# Designing a minibinder against NADH:ubiquinone oxidoreductase

The target was NADH:ubiquinone oxidoreductase from *Paraferrimonas haliotis*, possibly a single domain of it.

Target sequence: MDLGAAISTEQYQQVISVDSRNWSRVNDTVMGGLSRGRFVDNEGVGVFEGFVSLANNGGFALVRQATAAPLFRPQRISIKVKGDGKRYRLRLKSRANAYPIGYDAPFQTRAGVWQEFSFDPSRFQPKFRGQPVANAAPLRFDDVSEVGFIIADKQAGEFRLQIASISWQTN

Starting binder: MSEEEELFRRIVEELKEIVREIENDKNGKNGEKIKNKLAKLYRELRGSEQGMELFRRAYQLFPEYRQILDEILNDIEEELESQ

Here is the predicted structure of the unmutated complex.
């Protein structure tokens, strides 16, 4: 097999699991927040769902999974989702700089519509308390150790985001 | 000043120090040190209802850091479960 000539973007696509057993939640409840988030399965589709409460200075839900480093140097991460009209963020964490920085790419959903979003590293601006961090190191996709989804930005109420696929891609 | 008031003031001072370190580490280079300080405080307080109540009250004095602190605390909890 000629790997150099046969390799295409399809051959260097690496899927990130949407099986709920690989996902864990981060909620504001340990310190008295009332938000609830979870990641569940529905017929082969991952579902990030729950309730955001602004009570007790809470106001976010986050689900995540630890991931192995990509086997190649991906240029994009792509998702296929169906949301509820609310705004979400795709969260990536760097293996080197896990706290307190998050690398978030926001995406706006249209209620009940399957949408595909594709992000290069420039779309992941490091943030500290919701604000860009000018001096943070640029994110490298081959250094990612965690993938997640966040709902925040004072969007109280029930939420639901269906996630059909997440993948690393070479282009 | 009661024992409860003394404990509350100490929790607030420790949280102030942790928050100051978070503010000074916007590049995430000292994240493990910050996590260890918060873990020590949390482990001390989580063993009693009074400790956790005071911790939650003190925590509300730092609303701008709520999500960051919550993310760290959840990681601490997850690490404990993996033992």
């Amino acid at each position: 097999m000629d790997l150099g000539a046969a390799i295409s973007t399809e051959q260097y696509q690496q899927v990130i699991s949407v099986d709920s057993r690989n996902w864990s939640r981060v909620n504001d409840t340990v310190m008295g927040g009332l938000s609830r988030g979870r990641f569940v399965d529905n017929e082969g589709v991952g579902v990030f769902e729950g309730f955001v409460s602004l009570a007790n200075n809470g106001g976010f839900a986050l689900v995540r999974q630890a991931t192995a480093a990509p086997l190649f140097r991906p240029q994009r991460i792509s998702i296929k989702v169906k949301g509820d009209g609310k705004r979400y963020r795709l969260r990536l964490k760097s293996r080197a700089n896990a706290y307190p920085i998050g690398y978030d790419a926001p995406f706006q959903t249209r209620a009940g519509v399957w949408q595909e979003f594709s992000f290069d590293p420039s779309r992941f601006q490091p943030k500290f308390r919701g604000q860009p961090v000018a001096n943070a190191a640029p994110l490298r996709f081959d250094d990612v150790s965690e993938v997640g989804f966040i709902i925040a930005d004072k969007q109280a109420g029930e939420f639901r985001l269906q996630i059909a696929s997440i993948s690393w891609q070479t282009n | 000043m009661s024992e409860e008031e003394e404990l509350f003031r100490r929790i607030v001072e420790e949280l102030k120090e942790i928050v100051r370190e978070i503010e000074n580490d916007k590049n995430g280079k000292n994240g493990e040190k910050i996590k260890n300080k918060l873990a020590k405080l949390y482990r001390e307080l989580r063993g009693s209802e009074q400790g956790m109540e005071l911790f939650r009250r003190a925590y509300q004095l730092f609303p701008e850091y709520r999500q960051i602190l919550d993310e760290i605390l959840n990681d601490i909890e997850e690490e404990l479960e993996s033992q």

None of these binders was made or assayed, so all structures and outcomes are computed predictions.

## Candidate 1

Binder lysine 29 to glutamate reversed the charge of a loop residue that grazed target Asn97. The modelled interface held level, and the parent sequence stayed. Glu29 merely brushed target Tyr99, suggesting that charge mattered little at this fringe position.

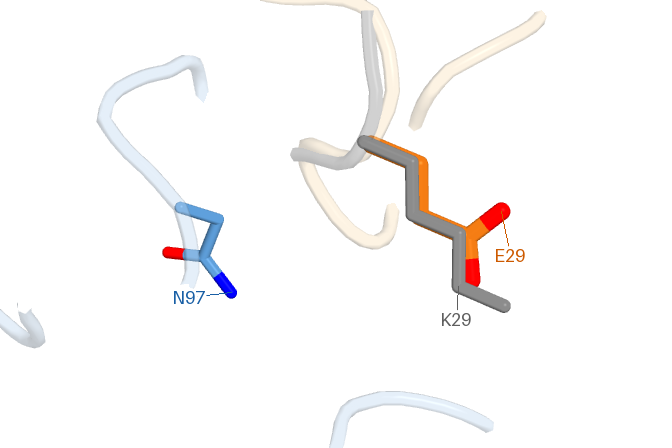
Lysine 29 to glutamate near target Asn97, with the old side chain gray, the new one orange and target residues blue. The close-ups each come from a single predicted structure, whose polar contacts are dashed; only those that persist from model to model count as bonds in the text.

## Candidate 2

The binder mutations were glutamine 60 to glutamate, glutamate 64 to glutamine and aspartate 70 to glutamate. Gln60 had skimmed target Asn56 and Asn57, Glu64 had rested on target Arg129, and Asp70 on target Asp28 and Phe60.

This candidate underperformed in silico and was dropped. Glu60 hydrogen-bonded to target Asn57 and Glu70 to the backbone of target Met31, but Gln64 hardly reached Arg129. Removing an acid beside that arginine may have outweighed the new bonds.

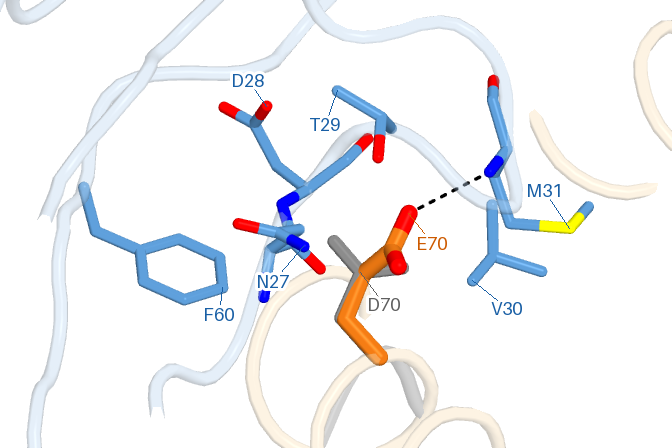
Aspartate 70 to glutamate beside target Asp28, Met31 and Phe60.

## Candidate 3

This binder combined tyrosine 59 to alanine, isoleucine 72 to leucine and aspartate 75 to proline. Tyr59 had lain against target Met31 and Ile72 against target Tyr99, while Asp75 had hydrogen-bonded to Tyr99 and formed a salt bridge with target Arg64.

The candidate matched the parent sequence in silico without replacing it. Leu72 still met Tyr99, but Ala59 and Pro75 made only glancing contacts. New binder hydrogen bonds to the backbone of target Thr29 and Met31 perhaps compensated.

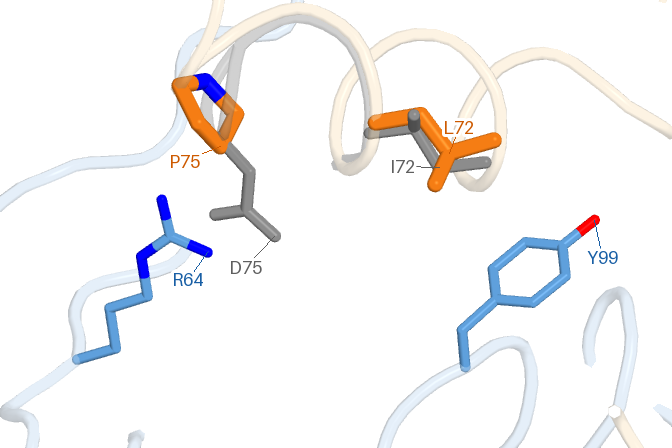
Aspartate 75 to proline and isoleucine 72 to leucine, with target Arg64 and Tyr99.

## Candidate 4

Three binder residues changed: tyrosine 59 to valine, isoleucine 68 to phenylalanine and isoleucine 72 to methionine. They had touched, respectively, target Met31, the Pro100 and Phe128 pair, and Tyr99.

The modelled interface improved, making this the parent sequence. Val59 and Met72 kept those partners, while Phe68, on helix 4, also reached target Arg129. An aromatic ring plausibly covered this largely nonpolar loop surface better, although no mutation was tested alone.

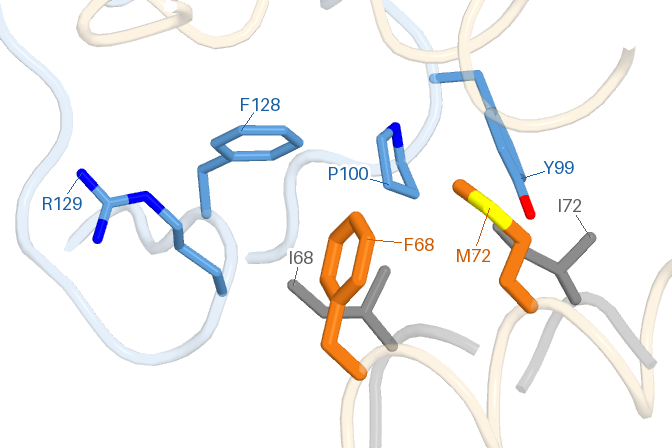
Isoleucine 68 to phenylalanine and isoleucine 72 to methionine, with target Tyr99, Pro100, Phe128 and Arg129.

## Candidate 5

Next came binder lysine 29 to glutamine, glutamine 67 to methionine and phenylalanine 68 to alanine. Lys29 had grazed target Ala98, Gln67 had leaned on target Phe60, and Phe68 on target Pro100, Phe128 and Arg129.

The combination underperformed in silico and was discarded. Gln29 had no stable partner, Met67 stayed on Phe60, and Ala68 scarcely reached Pro100. Losing the ring's packing was the likeliest cost.

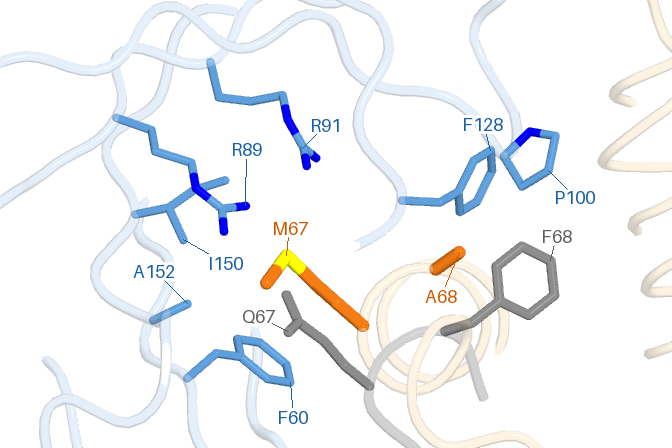
Glutamine 67 to methionine and phenylalanine 68 to alanine, with target Phe60, Pro100 and Phe128.

## Candidate 6

The binder received glutamate 6 to lysine, lysine 16 to serine and glutamate 32 to leucine. Only Glu32, on helix 2, had a steady partner, target Tyr99.

The modelled interface deteriorated, so the parent sequence stood. None of the new residues held a contact, and binder Asp25 left target Phe128. Weaker packing here may have contributed, though the two distant mutations could also have affected helix 1.

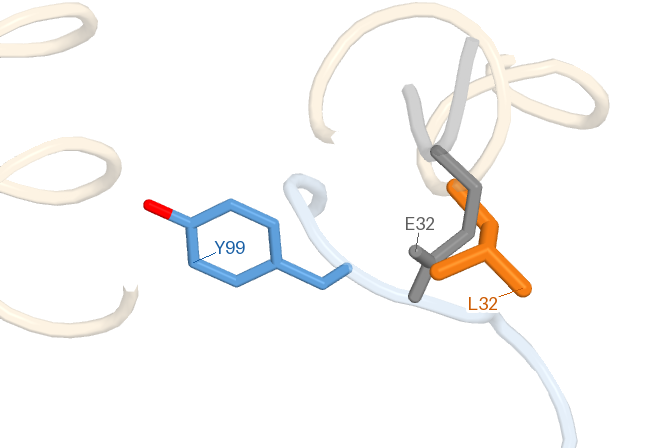
Glutamate 32 to leucine near target Tyr99.

## Candidate 7

Binder glutamate 23 to aspartate accompanied glutamine 67 to phenylalanine. Glu23 had just reached target Arg129, and Gln67 had rested on target Phe60.

In silico the pair underperformed and was set aside. Yet Asp23 formed a salt bridge with Arg129, and Phe67 spread over target Phe60, Leu62, Arg91 and Ile150. These gains did not explain the result, but binder Ile22, Asp25 and Glu32 all lost packing, a possible hidden price.

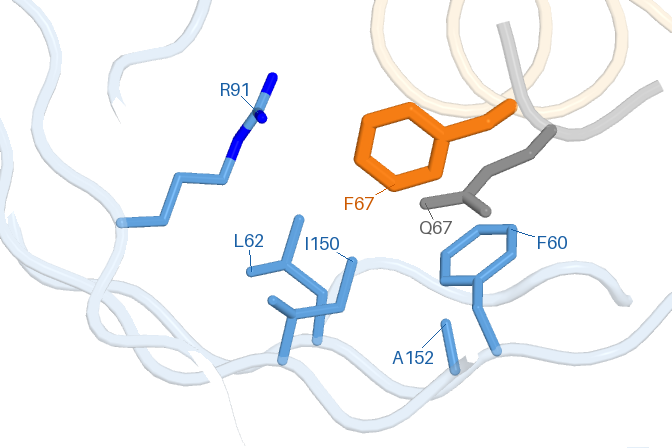
Glutamine 67 to phenylalanine among target Phe60, Leu62, Arg91 and Ile150.

## Candidate 8

Binder glutamate 77 to isoleucine altered a helix 4 residue with no lasting target contact. It outperformed the parent sequence in silico and took its place. Ile77 settled against target Val30, and binder Gln60 gained packing on target Asn56. Covering the valine with another branched hydrocarbon probably extended the hydrophobic interface.

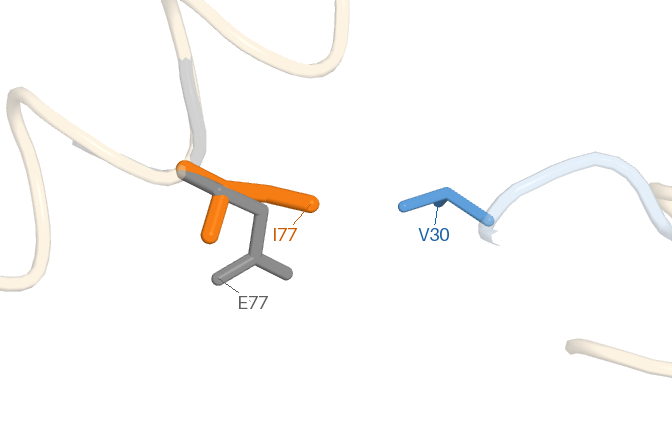
Glutamate 77 to isoleucine beside target Val30.

## Candidate 9

Binder helix 4 took glutamine 67 to glycine, leucine 73 to isoleucine and asparagine 74 to aspartate. Gln67 had touched target Phe60, and Leu73 target Val30 and Met31. Asn74 had lain on target Val26 and hydrogen-bonded to the backbone of target Asn27.

The candidate underperformed severely in silico and was rejected. No reliable binding mode emerged, so contacts could not explain why. Glycine can destabilize a helix, and aspartate lacks asparagine's hydrogen-bond donor; either might have mattered.

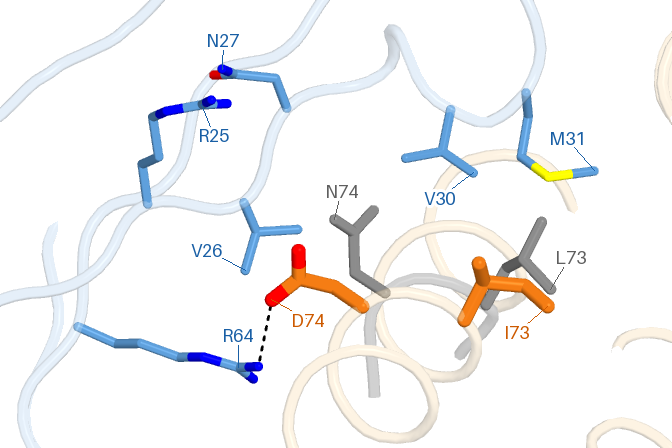
Asparagine 74 to aspartate and leucine 73 to isoleucine, with target Val26, Asn27, Val30 and Met31.

## Candidate 10

The binder mutations were aspartate 25 to methionine, glycine 28 to aspartate and glutamine 60 to asparagine. Loop residue Asp25 had touched target Phe128, Gly28 had skimmed the target around Tyr99, and Gln60 had met target Asn56 and Asn57.

The modelled interface was essentially unchanged in quality, and the parent sequence remained. Met25 moved to target Pro100 and Ile101, binder Asp28 reached target Asn97, and Asn60 hydrogen-bonded to Asn57. Lost packing on Tyr99 and Arg129 apparently offset the gains.

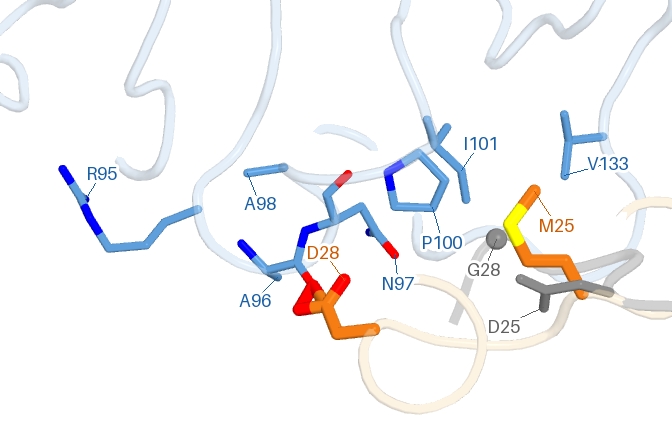
Glycine 28 to aspartate and aspartate 25 to methionine near target Asn97, Pro100 and Ile101, with the old binder laid onto the new pose.

## Candidate 11

Binder aspartate 70 to valine replaced a side chain lying against target Asp28, Met31 and Phe60. The modelled interface deteriorated, and aspartate was kept. Val70 retained only Met31 and Phe60, while binder Arg66 traded its bond to the Asp28 backbone for a salt bridge and stopped packing on Met31. Asp70 may have helped position that arginine.

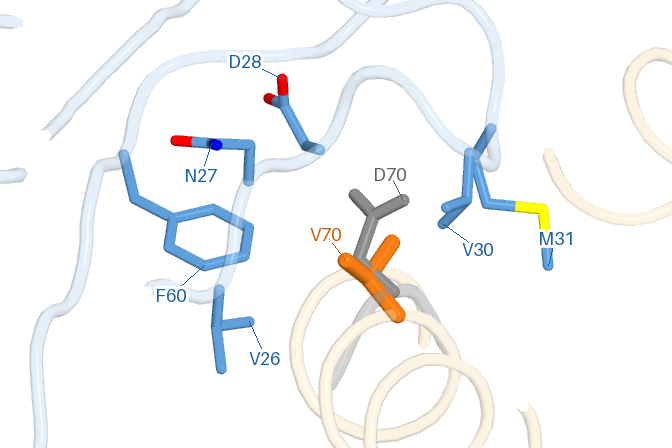
Aspartate 70 to valine beside target Asp28, Met31 and Phe60.

## Candidate 12

Binder arginine 66 to leucine changed a residue near the start of helix 4. It had hydrogen-bonded to the backbone of target Asp28, Met31 and Asn56 and packed against Met31 and Asn57.

The modelled interface deteriorated sharply, so arginine stayed. Leu66 touched only Asn57. Arginine's reach and multiple donors had probably tied two target loops to the binder, which a hydrocarbon side chain could not do.

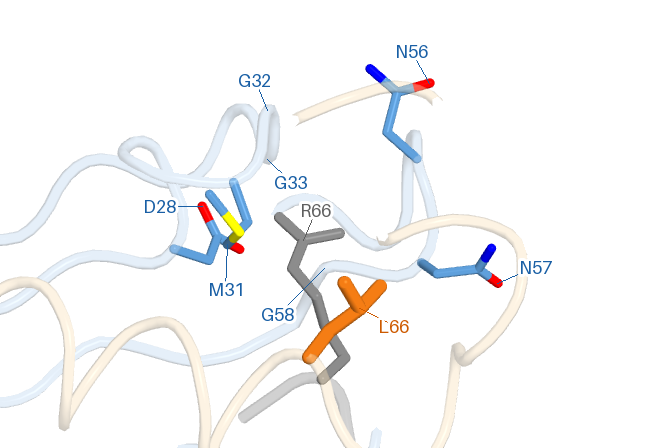
Arginine 66 to leucine among target Asp28, Met31, Asn56 and Asn57.

## Candidate 13

Binder isoleucine 22 to tyrosine was paired with lysine 29 to tyrosine. Ile22, on helix 1, had held target Arg129 by packing and a backbone hydrogen bond; Lys29 had grazed target Ala98.

This candidate underperformed in silico and went no further. Tyr22 turned to target Pro100 and Phe128, Tyr29 added nothing, and binder Asp25 and Glu32 lost their packing. The ring at 22 may have crowded an already occupied patch.

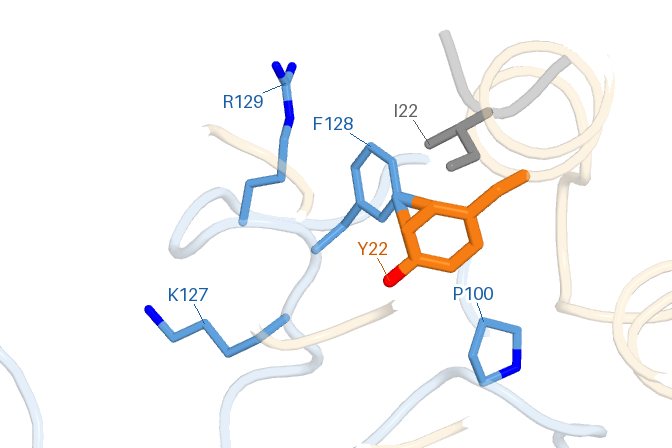
Isoleucine 22 to tyrosine with target Pro100, Phe128 and Arg129.

## Candidate 14

The binder carried asparagine 24 to alanine and leucine 73 to phenylalanine. Asn24 had no steady partner, whereas Leu73 had covered target Val30 and Met31.

Together they outperformed the parent sequence in silico and were carried forward. Ala24 stayed off the target and Phe73 touched only Met31, while binder Glu23 gained a backbone hydrogen bond to target Arg129 and Met72 reached target Pro100. Aromatic packing on methionine could have helped, as could alanine's preference for helices.

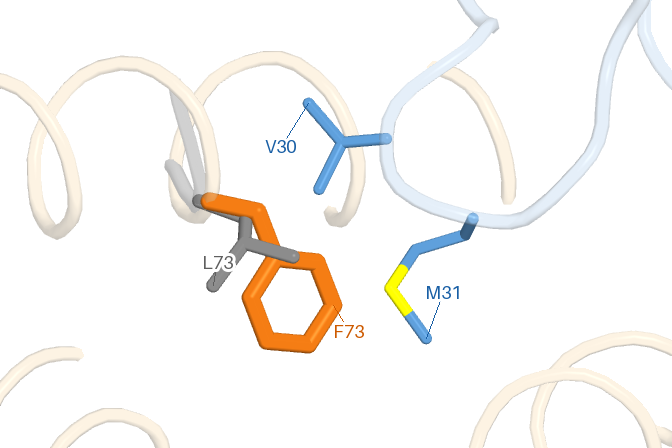
Leucine 73 to phenylalanine beside target Val30 and Met31.

## Candidate 15

Binder asparagine 27 to glutamate changed a loop residue hydrogen-bonded to target Asn135. The mutant underperformed by a wide margin in silico and was dropped. Glu27 only brushed target Ile101, and binder Ile22 and Glu23 lost their backbone bonds to target Arg129. The neutral amide had probably steadied this whole stretch against the target.

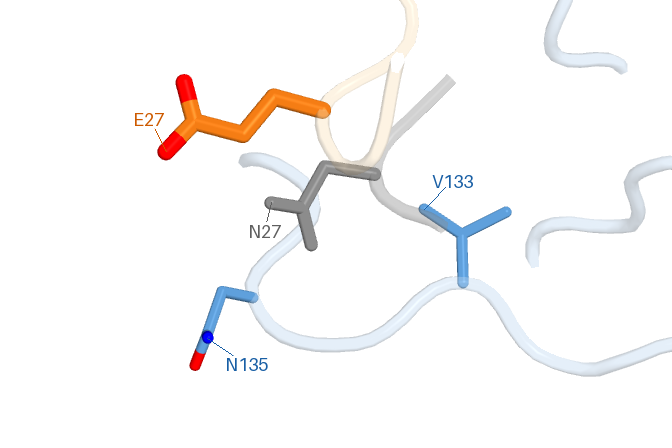
Asparagine 27 to glutamate near target Val133 and Asn135.

## Candidate 16

The binder mutations were lysine 26 to arginine, lysine 35 to arginine and methionine 72 to proline. Lys26 had sat near the similarly charged target Arg129, Lys35 against target Tyr99, and Met72 against Tyr99 and Pro100.

The modelled interface deteriorated drastically, and the candidate was discarded. With no dependable placement of the binder, the cause remained uncertain. Proline in the middle of helix 4 was a reasonable suspect, although one at 75 had been tolerated.

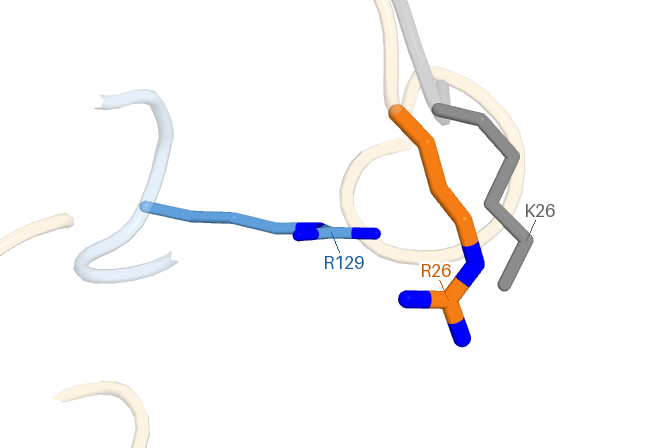
Lysine 26 to arginine near target Arg129, with the variant laid onto the earlier design's pose.

## Candidate 17

Binder asparagine 27 to aspartate came with phenylalanine 68 to tyrosine. Asn27 had bonded to target Asn135, and Phe68 had lain on target Pro100, Phe128 and Arg129.

The pair underperformed heavily in silico, leaving the parent sequence in place. Asp27 touched Asn135 without hydrogen-bonding, Tyr68 lost Arg129, and both backbone bonds to that arginine disappeared. The resemblance to candidate 15 implicated the acid at 27, without clearing the tyrosine.

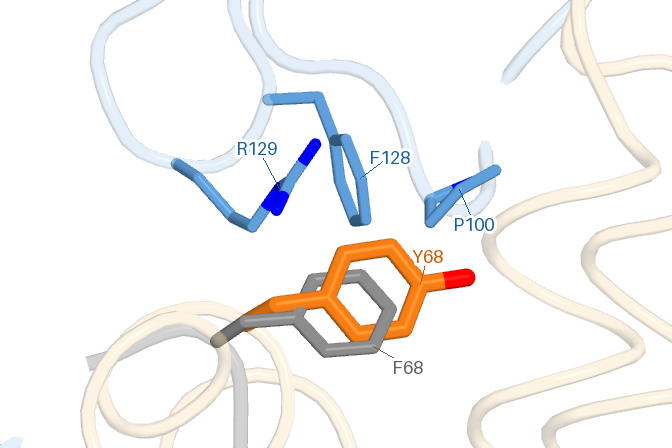
Phenylalanine 68 to tyrosine with target Pro100, Phe128 and Arg129.

## Candidate 18

Binder helix 4 received phenylalanine 68 to isoleucine, aspartate 75 to glutamate and glutamate 78 to aspartate. Phe68 had covered target Pro100, Phe128 and Arg129. Both acids had paired with target Arg64, and Asp75 also with target Tyr99.

The modelled interface deteriorated greatly, and the mutations were rejected. The binder shifted: Ile68 only skimmed Tyr99 and Phe128, Glu75 switched to target Lys93, and Asp78 kept Arg64. Losing the ring while changing both acids' reach may have displaced the helix.

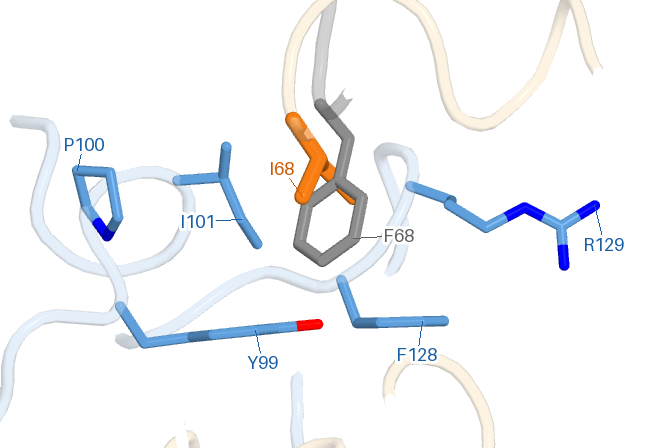
Phenylalanine 68 to isoleucine with target Tyr99, Pro100, Phe128 and Arg129.

## What this target wants from a binder

Candidate 14 was the best design, far outperforming the start in silico with a confidently modelled interface. It carried six mutations: tyrosine 59 to valine, isoleucine 68 to phenylalanine, isoleucine 72 to methionine, glutamate 77 to isoleucine, asparagine 24 to alanine and leucine 73 to phenylalanine.

Final binder: MSEEEELFRRIVEELKEIVREIEADKNGKNGEKIKNKLAKLYRELRGSEQGMELFRRAVQLFPEYRQFLDEMFNDIIEELESQ

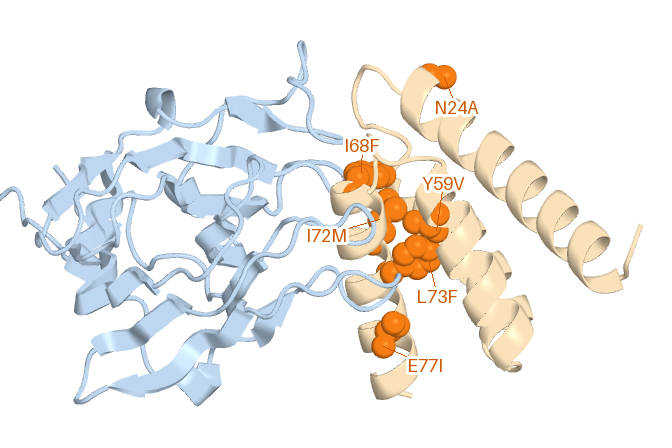
The final complex, with the target pale blue, the binder pale orange and side chains differing from the start as orange spheres.

The predictions favored nonpolar cover on two target patches. Binder Val59, Phe73 and Ile77 lay over target Val30 and Met31, while binder Phe68 and Met72 covered the surface formed by target Tyr99, Pro100 and Phe128. Only Ile77 showed its benefit alone.

They also favored specific polar binder residues, each supported by a single mutation: Arg66 to bond with the target backbone, Asn27 to meet target Asn135, and Asp70 beside target Asp28. Binder Glu71 paired with target Arg91, and Asp75 and Glu78 with target Arg64, although Asp75 appeared replaceable in one combination.

The predictions argued against leucine at binder position 66, valine at 70 and acids at 27. Less certainly, they disfavored replacing Phe68 or Gln67, tyrosine at 22 and proline at 72. Added contacts were a poor guide to predicted binding when existing ones were lost in exchange.